The target was Replication factor A protein 3 from Pezizomycotina.

Target sequence: MSEATPRILASHLEQFSHRSVRIVGRVRQLRGETGTIDAGGQITCHLTRDTHWQLNHAFEIIGKVQQDLSVKVLASTDMGPEGNIDFSAVEAVVEATHRHHEIFYEKEQ

Starting nanobody, numbered sequentially along the chain: QVQLQESGGGLVQPGSSLRLSCAASGFTFEKALMHWVRQAPGKGPEWVSIISWDGDYKNYATSVKGRFSISRDNPSKTLYLQMNSLRPEDSAVYYCARITDDKEFLPFVLRSYAYRGQGTQVTVSS

Modelled complex:
Amino acid sequence: MSEATPRILASHLEQFSHRSVRIVGRVRQLRGETGTIDAGGQITCHLTRDTHWQLNHAFEIIGKVQQDLSVKVLASTDMGPEGNIDFSAVEAVVEATHRHHEIFYEKEQ
Amino acid sequence: QVQLQESGGGLVQPGSSLRLSCAASGFTFEKALMHWVRQAPGKGPEWVSIISWDGDYKNYATSVKGRFSISRDNPSKTLYLQMNSLRPEDSAVYYCARITDDKEFLPFVLRSYAYRGQGTQVTVSS
Repeated sequence: MSEATPRILASHLEQFSHRSVRIVGRVRQLRGETGTIDAGGQITCHLTRDTHWQLNHAFEIIGKVQQDLSVKVLASTDMGPEGNIDFSAVEAVVEATHRHHEIFYEKEQ
Repeated sequence: QVQLQESGGGLVQPGSSLRLSCAASGFTFEKALMHWVRQAPGKGPEWVSIISWDGDYKNYATSVKGRFSISRDNPSKTLYLQMNSLRPEDSAVYYCARITDDKEFLPFVLRSYAYRGQGTQVTVSS
């Protein structure tokens, strides 16, 4: 399905190499065309000059996982200051959803 | 059609235990990720815990880890939250919930938990 963009954490990057994914995380570093988002771990992201990330804001990004486990950002949405989001909940739900998807996608009729 | 009904709350002293229950109907409970969410007066909703459909994966908010335990009984379509070593800051209305759509997931936003019950009040005070 061409619209499948699973939500992942840093720990899932290797198994999603070369795939488009969604990440909800906190922006921790911005330097030129590179930034870091924390989503259960640090993820290095490659941005464009028109991307307007803010430090310590929550973002949902759509990006493509590279061979080196960095993420090329294709789209991003500012969700406001990081306090607006319970990241413990995000991390737990993504982990559970990934396990649920693996079981039901491959074994449910 | 989805119905969730929480019970088991009450007024207790710090250090006490309570067990919350959630009766579910109107959906295939055994194929759903289930959550506990709480809301204290004057605060936004706070996610508490999640359990996978088979109970094999569980996780908790940092504030309750080690004190709370989530479980489920799929034959009876019932979700549980065992709360030990209760503190005044645990006082809240507790809701069981399921999320509506993973594409619209925003765990701190109440609409992500559109399927939730009426809640059960837990008050911890000396």

All structures and changes in binding were predicted by computer, and none was measured in the laboratory.

Trial 1 made the edit D56E in the binder's CDR2 loop, and the variant scored about the same as the starting design. Neither aspartate nor glutamate made a consistent contact with the target. The edit kept the negative charge and added one methylene group, a small change at a position with no evident partner. D56 was retained.

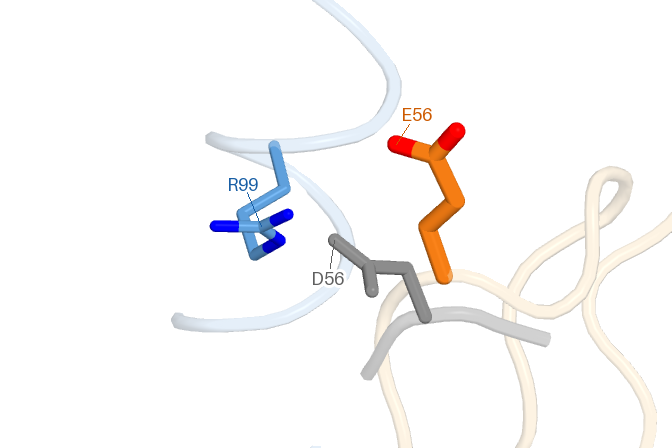
The D56E edit near target R99, with the old side chain in gray, the new one in orange and the target residue in blue. In every panel, a dashed line is a polar contact in that particular model; the text goes by what most predictions agree on, which may be fewer bonds.

In trial 2, F108Y in CDR3 also scored level with the start. The phenylalanine had rested against target N84 and I85, whereas the tyrosine lay on the helical residues A89 and V93. Elsewhere, binder Y57 gained a contact with target A92, and binder L110 with target M79. The rearrangement brought no net predicted benefit, so F108 stayed.

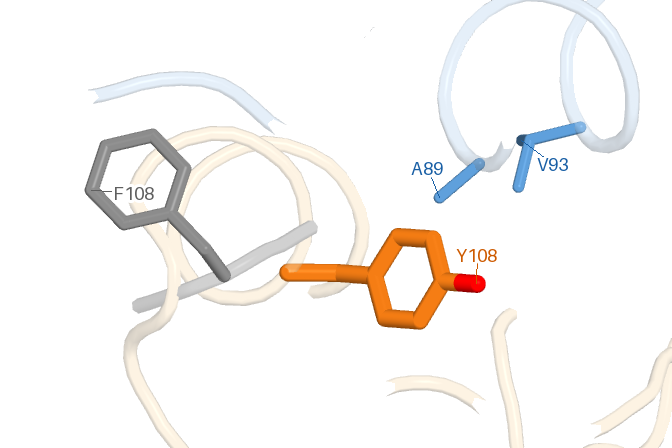
F108Y with target A89 and V93, the old binder superimposed on the new pose.

The CDR3 edit L106N, in trial 3, scored below the starting design and was dropped. The leucine had packed against target M79, and with asparagine the binder could not be placed reliably. A polar amide is a poor partner for methionine, so the loss of a hydrophobic contact was a plausible cause.

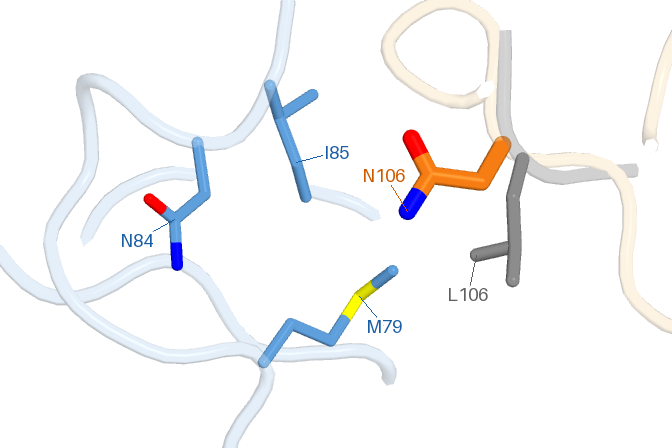
L106N superimposed on the earlier design's pose, with target M79, N84 and I85.

Trial 4 tested D102Y in CDR3, which scored on a par with the start. A backbone hydrogen bond with target R7 gave way to packing of the tyrosine against the same arginine. Aromatic rings often lie against arginine side chains, and one interaction may have compensated for the other. The edit was not kept.

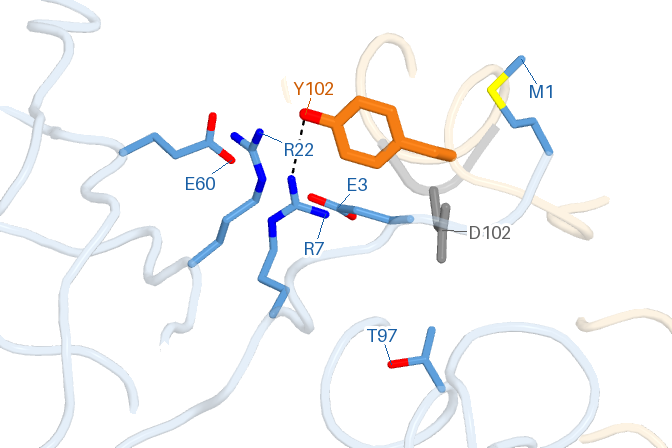
D102Y among target M1, E3, R7, R22, E60 and T97.

With Y57R in CDR2, trial 5 scored far below the starting design. The tyrosine had covered E95, A96 and R99 on a target helix, and the arginine variant had no dependable predicted placement. Removing the ring probably cost that broad contact, and a positive charge near target R99 may have added repulsion.

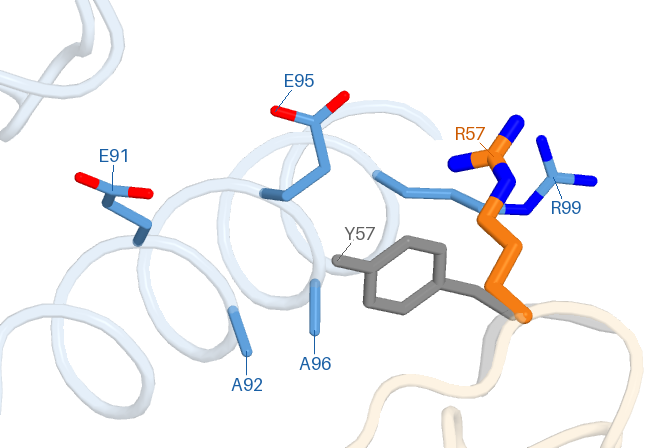
Y57R overlaid on the earlier design's pose, with target E91, A92, E95, A96 and R99.

Trial 6, F105L in CDR3, scored about even with the start. The phenylalanine had contacted target V93, while the leucine met target R7 and the binder shifted its position. A smaller hydrophobic side chain thus appeared acceptable here, but it offered no advantage and F105 remained.

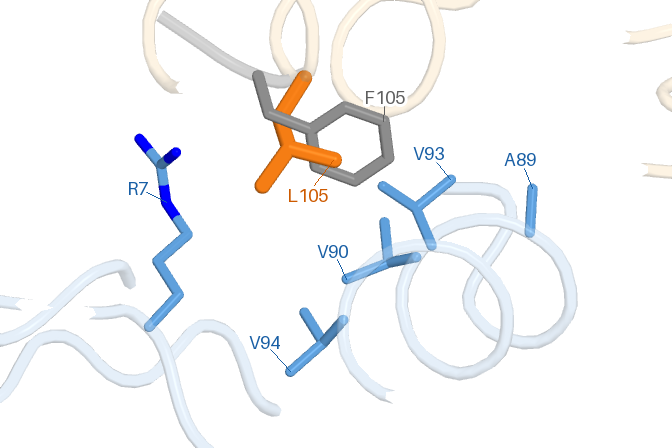
F105L with target R7, A89, V90, V93 and V94.

In trial 7, the CDR2 edit D54S scored above the starting design. The aspartate had no stable partner on the target, and the serine only grazed target H100. So light a contact hardly explained the gain, although removing a charge at the rim of the interface may have lowered the cost of displacing water. D54S was carried forward in the best design so far.

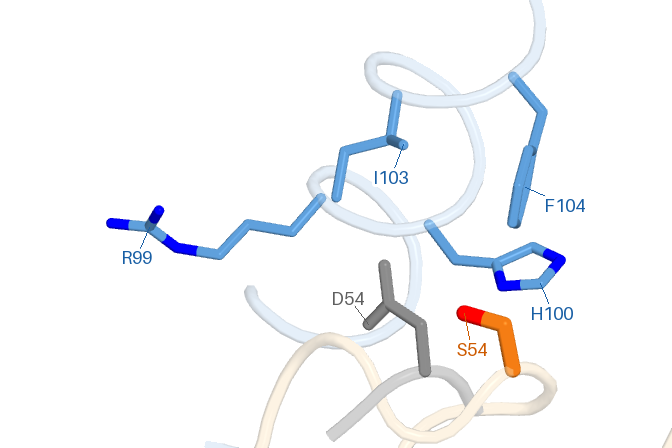
D54S beside target R99, H100, I103 and F104.

Trial 8 introduced F108K, which scored below the best design so far. In that design the phenylalanine lay on target A89 and V93. The lysine found no lasting contact, and the neighboring binder residue V109 lost its packing against target I85. Since tyrosine had been tolerated, this nonpolar patch seemed to suit an aromatic ring better than a flexible, charged chain.

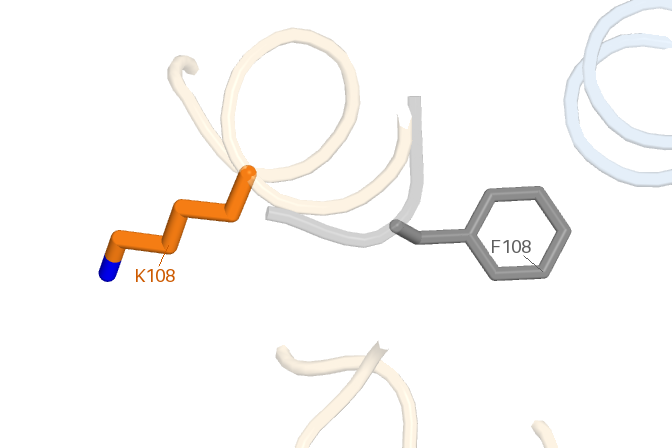
F108K, with the old binder superimposed on the new pose and no target residue near enough to show.

F105D, in trial 9, scored far below the best design so far. The ring had packed against target R7 and V93, but the aspartate held neither contact, and the binder moved. Binder S52 now touched target H100 and binder L106 touched target R7, while the salt bridge from binder D102 to R7 was lost. A short carboxylate apparently could not fill a place where phenylalanine and leucine had both served.

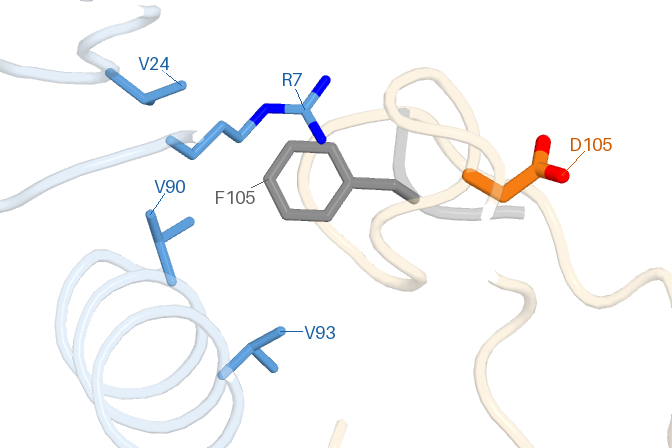
F105D with target R7, V24, V90 and V93.

Trial 10 made the edit Y57L, and the variant scored far below the best design so far. The tyrosine had again spanned target E95, A96 and R99, whereas the leucine variant's position on the target was uncertain. Because leucine is neutral, repulsion could not account for both substitutions at this site. The simpler inference was that the helix needed tyrosine's flat ring, its hydroxyl or both.

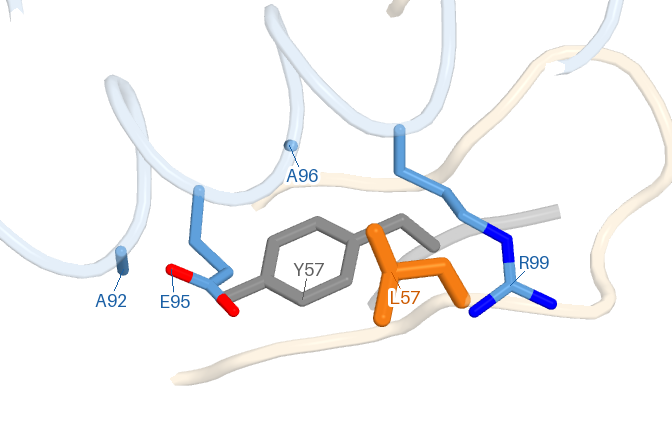
Y57L against target A92, E95, A96 and R99.

In trial 11, L33F in CDR1 scored far below the best design so far. The leucine had sat on target A96, and the phenylalanine kept that contact while also reaching target H100. The contacts alone did not explain the drop. One possibility was that the larger ring crowded a spot where the small alanine let the target helix approach closely.

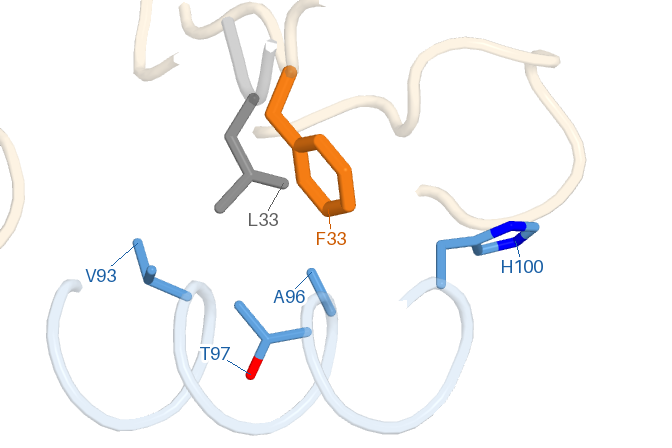
L33F with target V93, A96, T97 and H100.

The CDR3 edit L110R, in trial 12, scored above the best design so far. The leucine had only brushed target M79, N84 and I85, whereas the arginine packed against I85, as the hydrocarbon part of its long side chain allows. Binder W47 gained a hydrogen bond to target D86, binder V109 formed a backbone-to-backbone hydrogen bond with the same residue, and binder D102 gained a salt bridge with target R22. The benefit may therefore have come from better seating of the whole loop. L110R was kept alongside D54S.

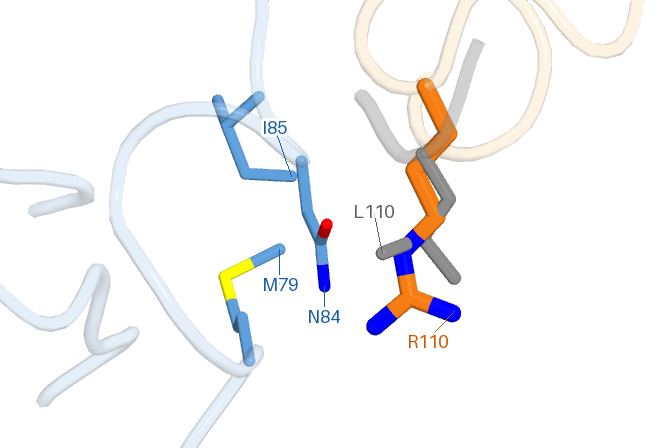
L110R beside target M79, N84 and I85.

Trial 13 tested F105E, which scored far below the D54S/L110R design. The phenylalanine had nestled among target R7, V24, V93 and V94. The glutamate instead formed a salt bridge with target K64, with the binder docked in a different way. As with aspartate, the valine-rich site seemed to reject a negative charge, and an ion pair elsewhere did not compensate.

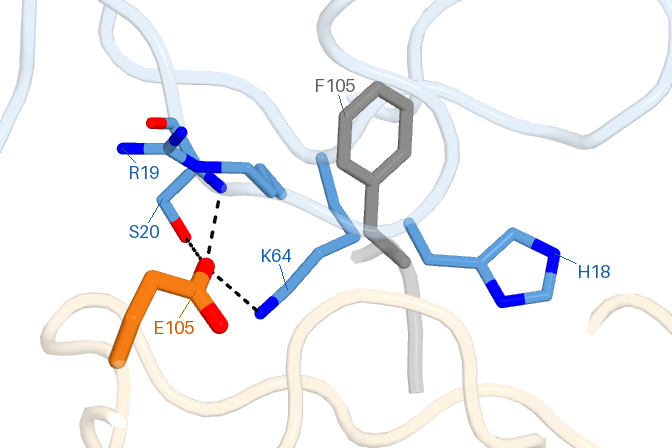
F105E with target H18, R19, S20 and K64, the old binder overlaid on the new pose.

With N59I in CDR2, trial 14 also scored far below the best design so far. The asparagine had lain against target A92, and the isoleucine variant gave no trustworthy model of the complex. Although alanine is nonpolar, a more hydrophobic partner did not help. Isoleucine branches close to the backbone and may have fitted poorly, but the cause remained uncertain.

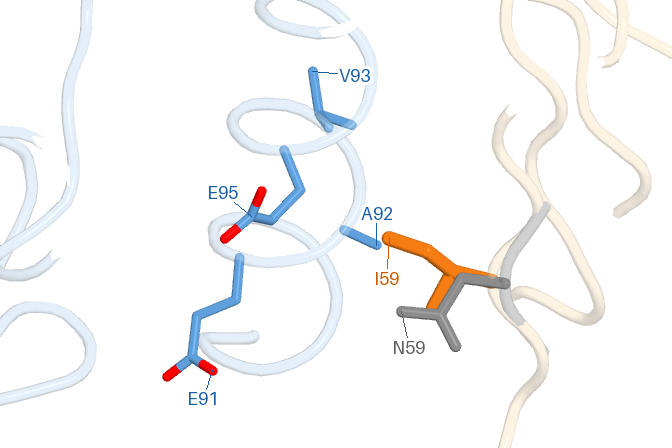
N59I superimposed on the earlier design's pose, with target E91, A92, V93 and E95.

In trial 15, P107A in CDR3 scored far above the best design so far. Neither the proline in that design nor the new alanine touched the target consistently, and the hydrogen bond from binder W47 to target D86 was lost, so the contacts did not account for the gain. Proline restricts the backbone, and replacing it may have let neighboring loop residues settle more favorably. The edit was carried forward, giving D54S/P107A/L110R.

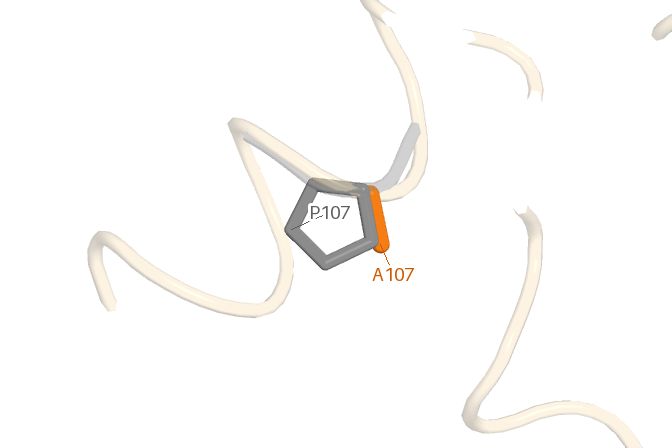
P107A, with no target residue close enough to be shown.

Trial 16, Y113R in CDR3, scored about the same as the best design so far. The tyrosine had made only glancing contact with target D86, and the arginine made no persistent contact at all. Opposite charges in the same neighborhood were not enough to produce a stable salt bridge, and Y113 was retained.

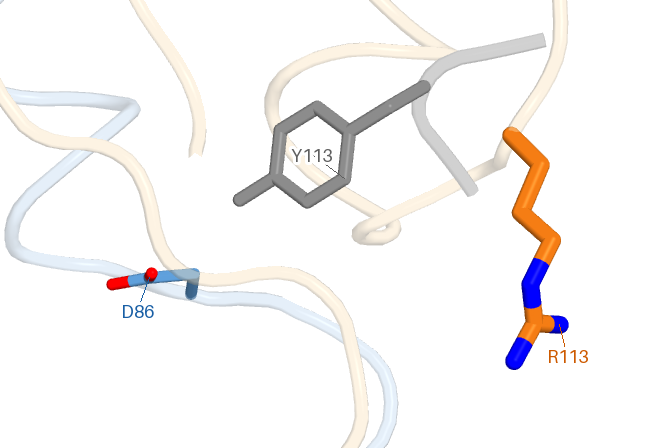
Y113R near target D86.

R110I, in trial 17, scored far below the best design so far. The arginine had packed against target I85, while the isoleucine merely skimmed target M79. Binder V109 lost its backbone hydrogen bond with target D86, and binder W47 lost both its hydrogen bond and its packing with target S88. Binder F105 and F108 gained contacts with target V94 and V90, respectively, but binder D102 came close to the like charge of target E60. Together with the leucine comparison, this suggested that arginine supported a loop arrangement that shorter, branched hydrophobic residues did not.

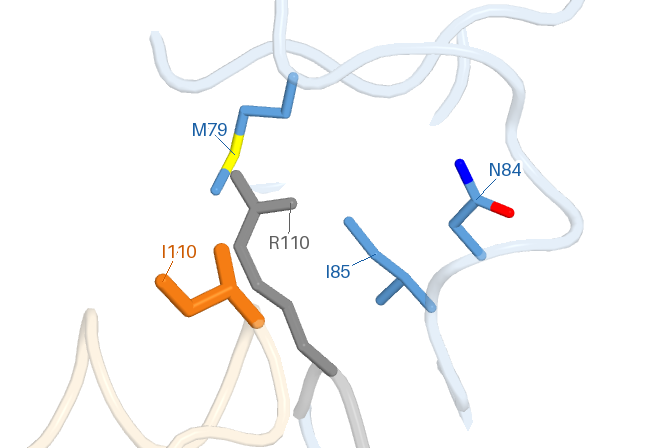
R110I with target M79, N84 and I85.

Trial 18 repeated L33F, now on the D54S/P107A/L110R background, and the variant scored below that design. The phenylalanine preserved leucine's contact with target A96 and this time added target T97. The penalty was smaller than in trial 11, but in both backgrounds the ring touched more of the target and fared worse, consistent with limited room at this position.

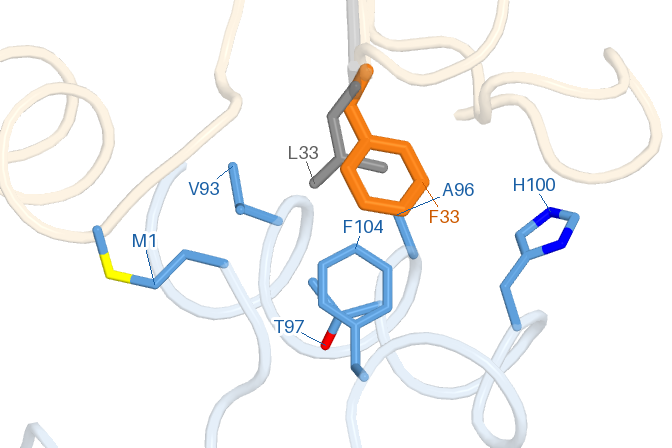
L33F among target M1, V93, A96, T97, H100 and F104.

The best design overall carried D54S/P107A/L110R. It scored far above the starting design, and its interface was predicted with confidence.

Final sequence: QVQLQESGGGLVQPGSSLRLSCAASGFTFEKALMHWVRQAPGKGPEWVSIISWSGDYKNYATSVKGRFSISRDNPSKTLYLQMNSLRPEDSAVYYCARITDDKEFLAFVRRSYAYRGQGTQVTVSS

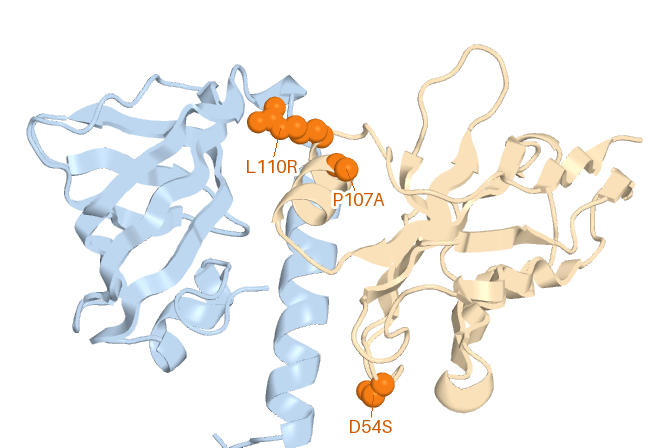
The whole final complex, with the target in pale blue, the binder in pale orange and the side chains that differ from the start as orange spheres.

The predictions favored a binder that covered the target's helical face from S88 to H100 with closely fitted, largely nonpolar side chains. Binder Y57 lay across target E95, A96 and R99, and neither arginine nor leucine could replace it. Opposite target A96 and A92, leucine was preferred to phenylalanine at binder position 33, and asparagine to isoleucine at 59. Binder W47, I50, W53 and I99 also lined this helix, although no trial varied them.

In CDR3, the predictions favored a hydrophobic residue at 105, facing target R7, V24 and V93, and an aromatic one at 108, facing target A89 and V93. Leucine was preferred to asparagine at 106, alanine to proline at 107, and arginine to leucine or isoleucine at 110. Polar contacts flanked this core: binder D102 paired with target R7 and R22, although tyrosine had been tolerated there earlier, while target D86 engaged the backbone of binder V109 and the charge of binder R111. At the rim, neutral serine was favored over aspartate at binder position 54.

The changes to avoid, according to the predictions, were acidic residues at binder position 105, lysine at 108, loss of the tyrosine at 57, extra bulk at 33, and isoleucine at 59 or 110. Added contacts did not reliably improve predicted binding, which appeared to depend more on preserving the fit against the helix and letting CDR3 settle beside target I85 and D86.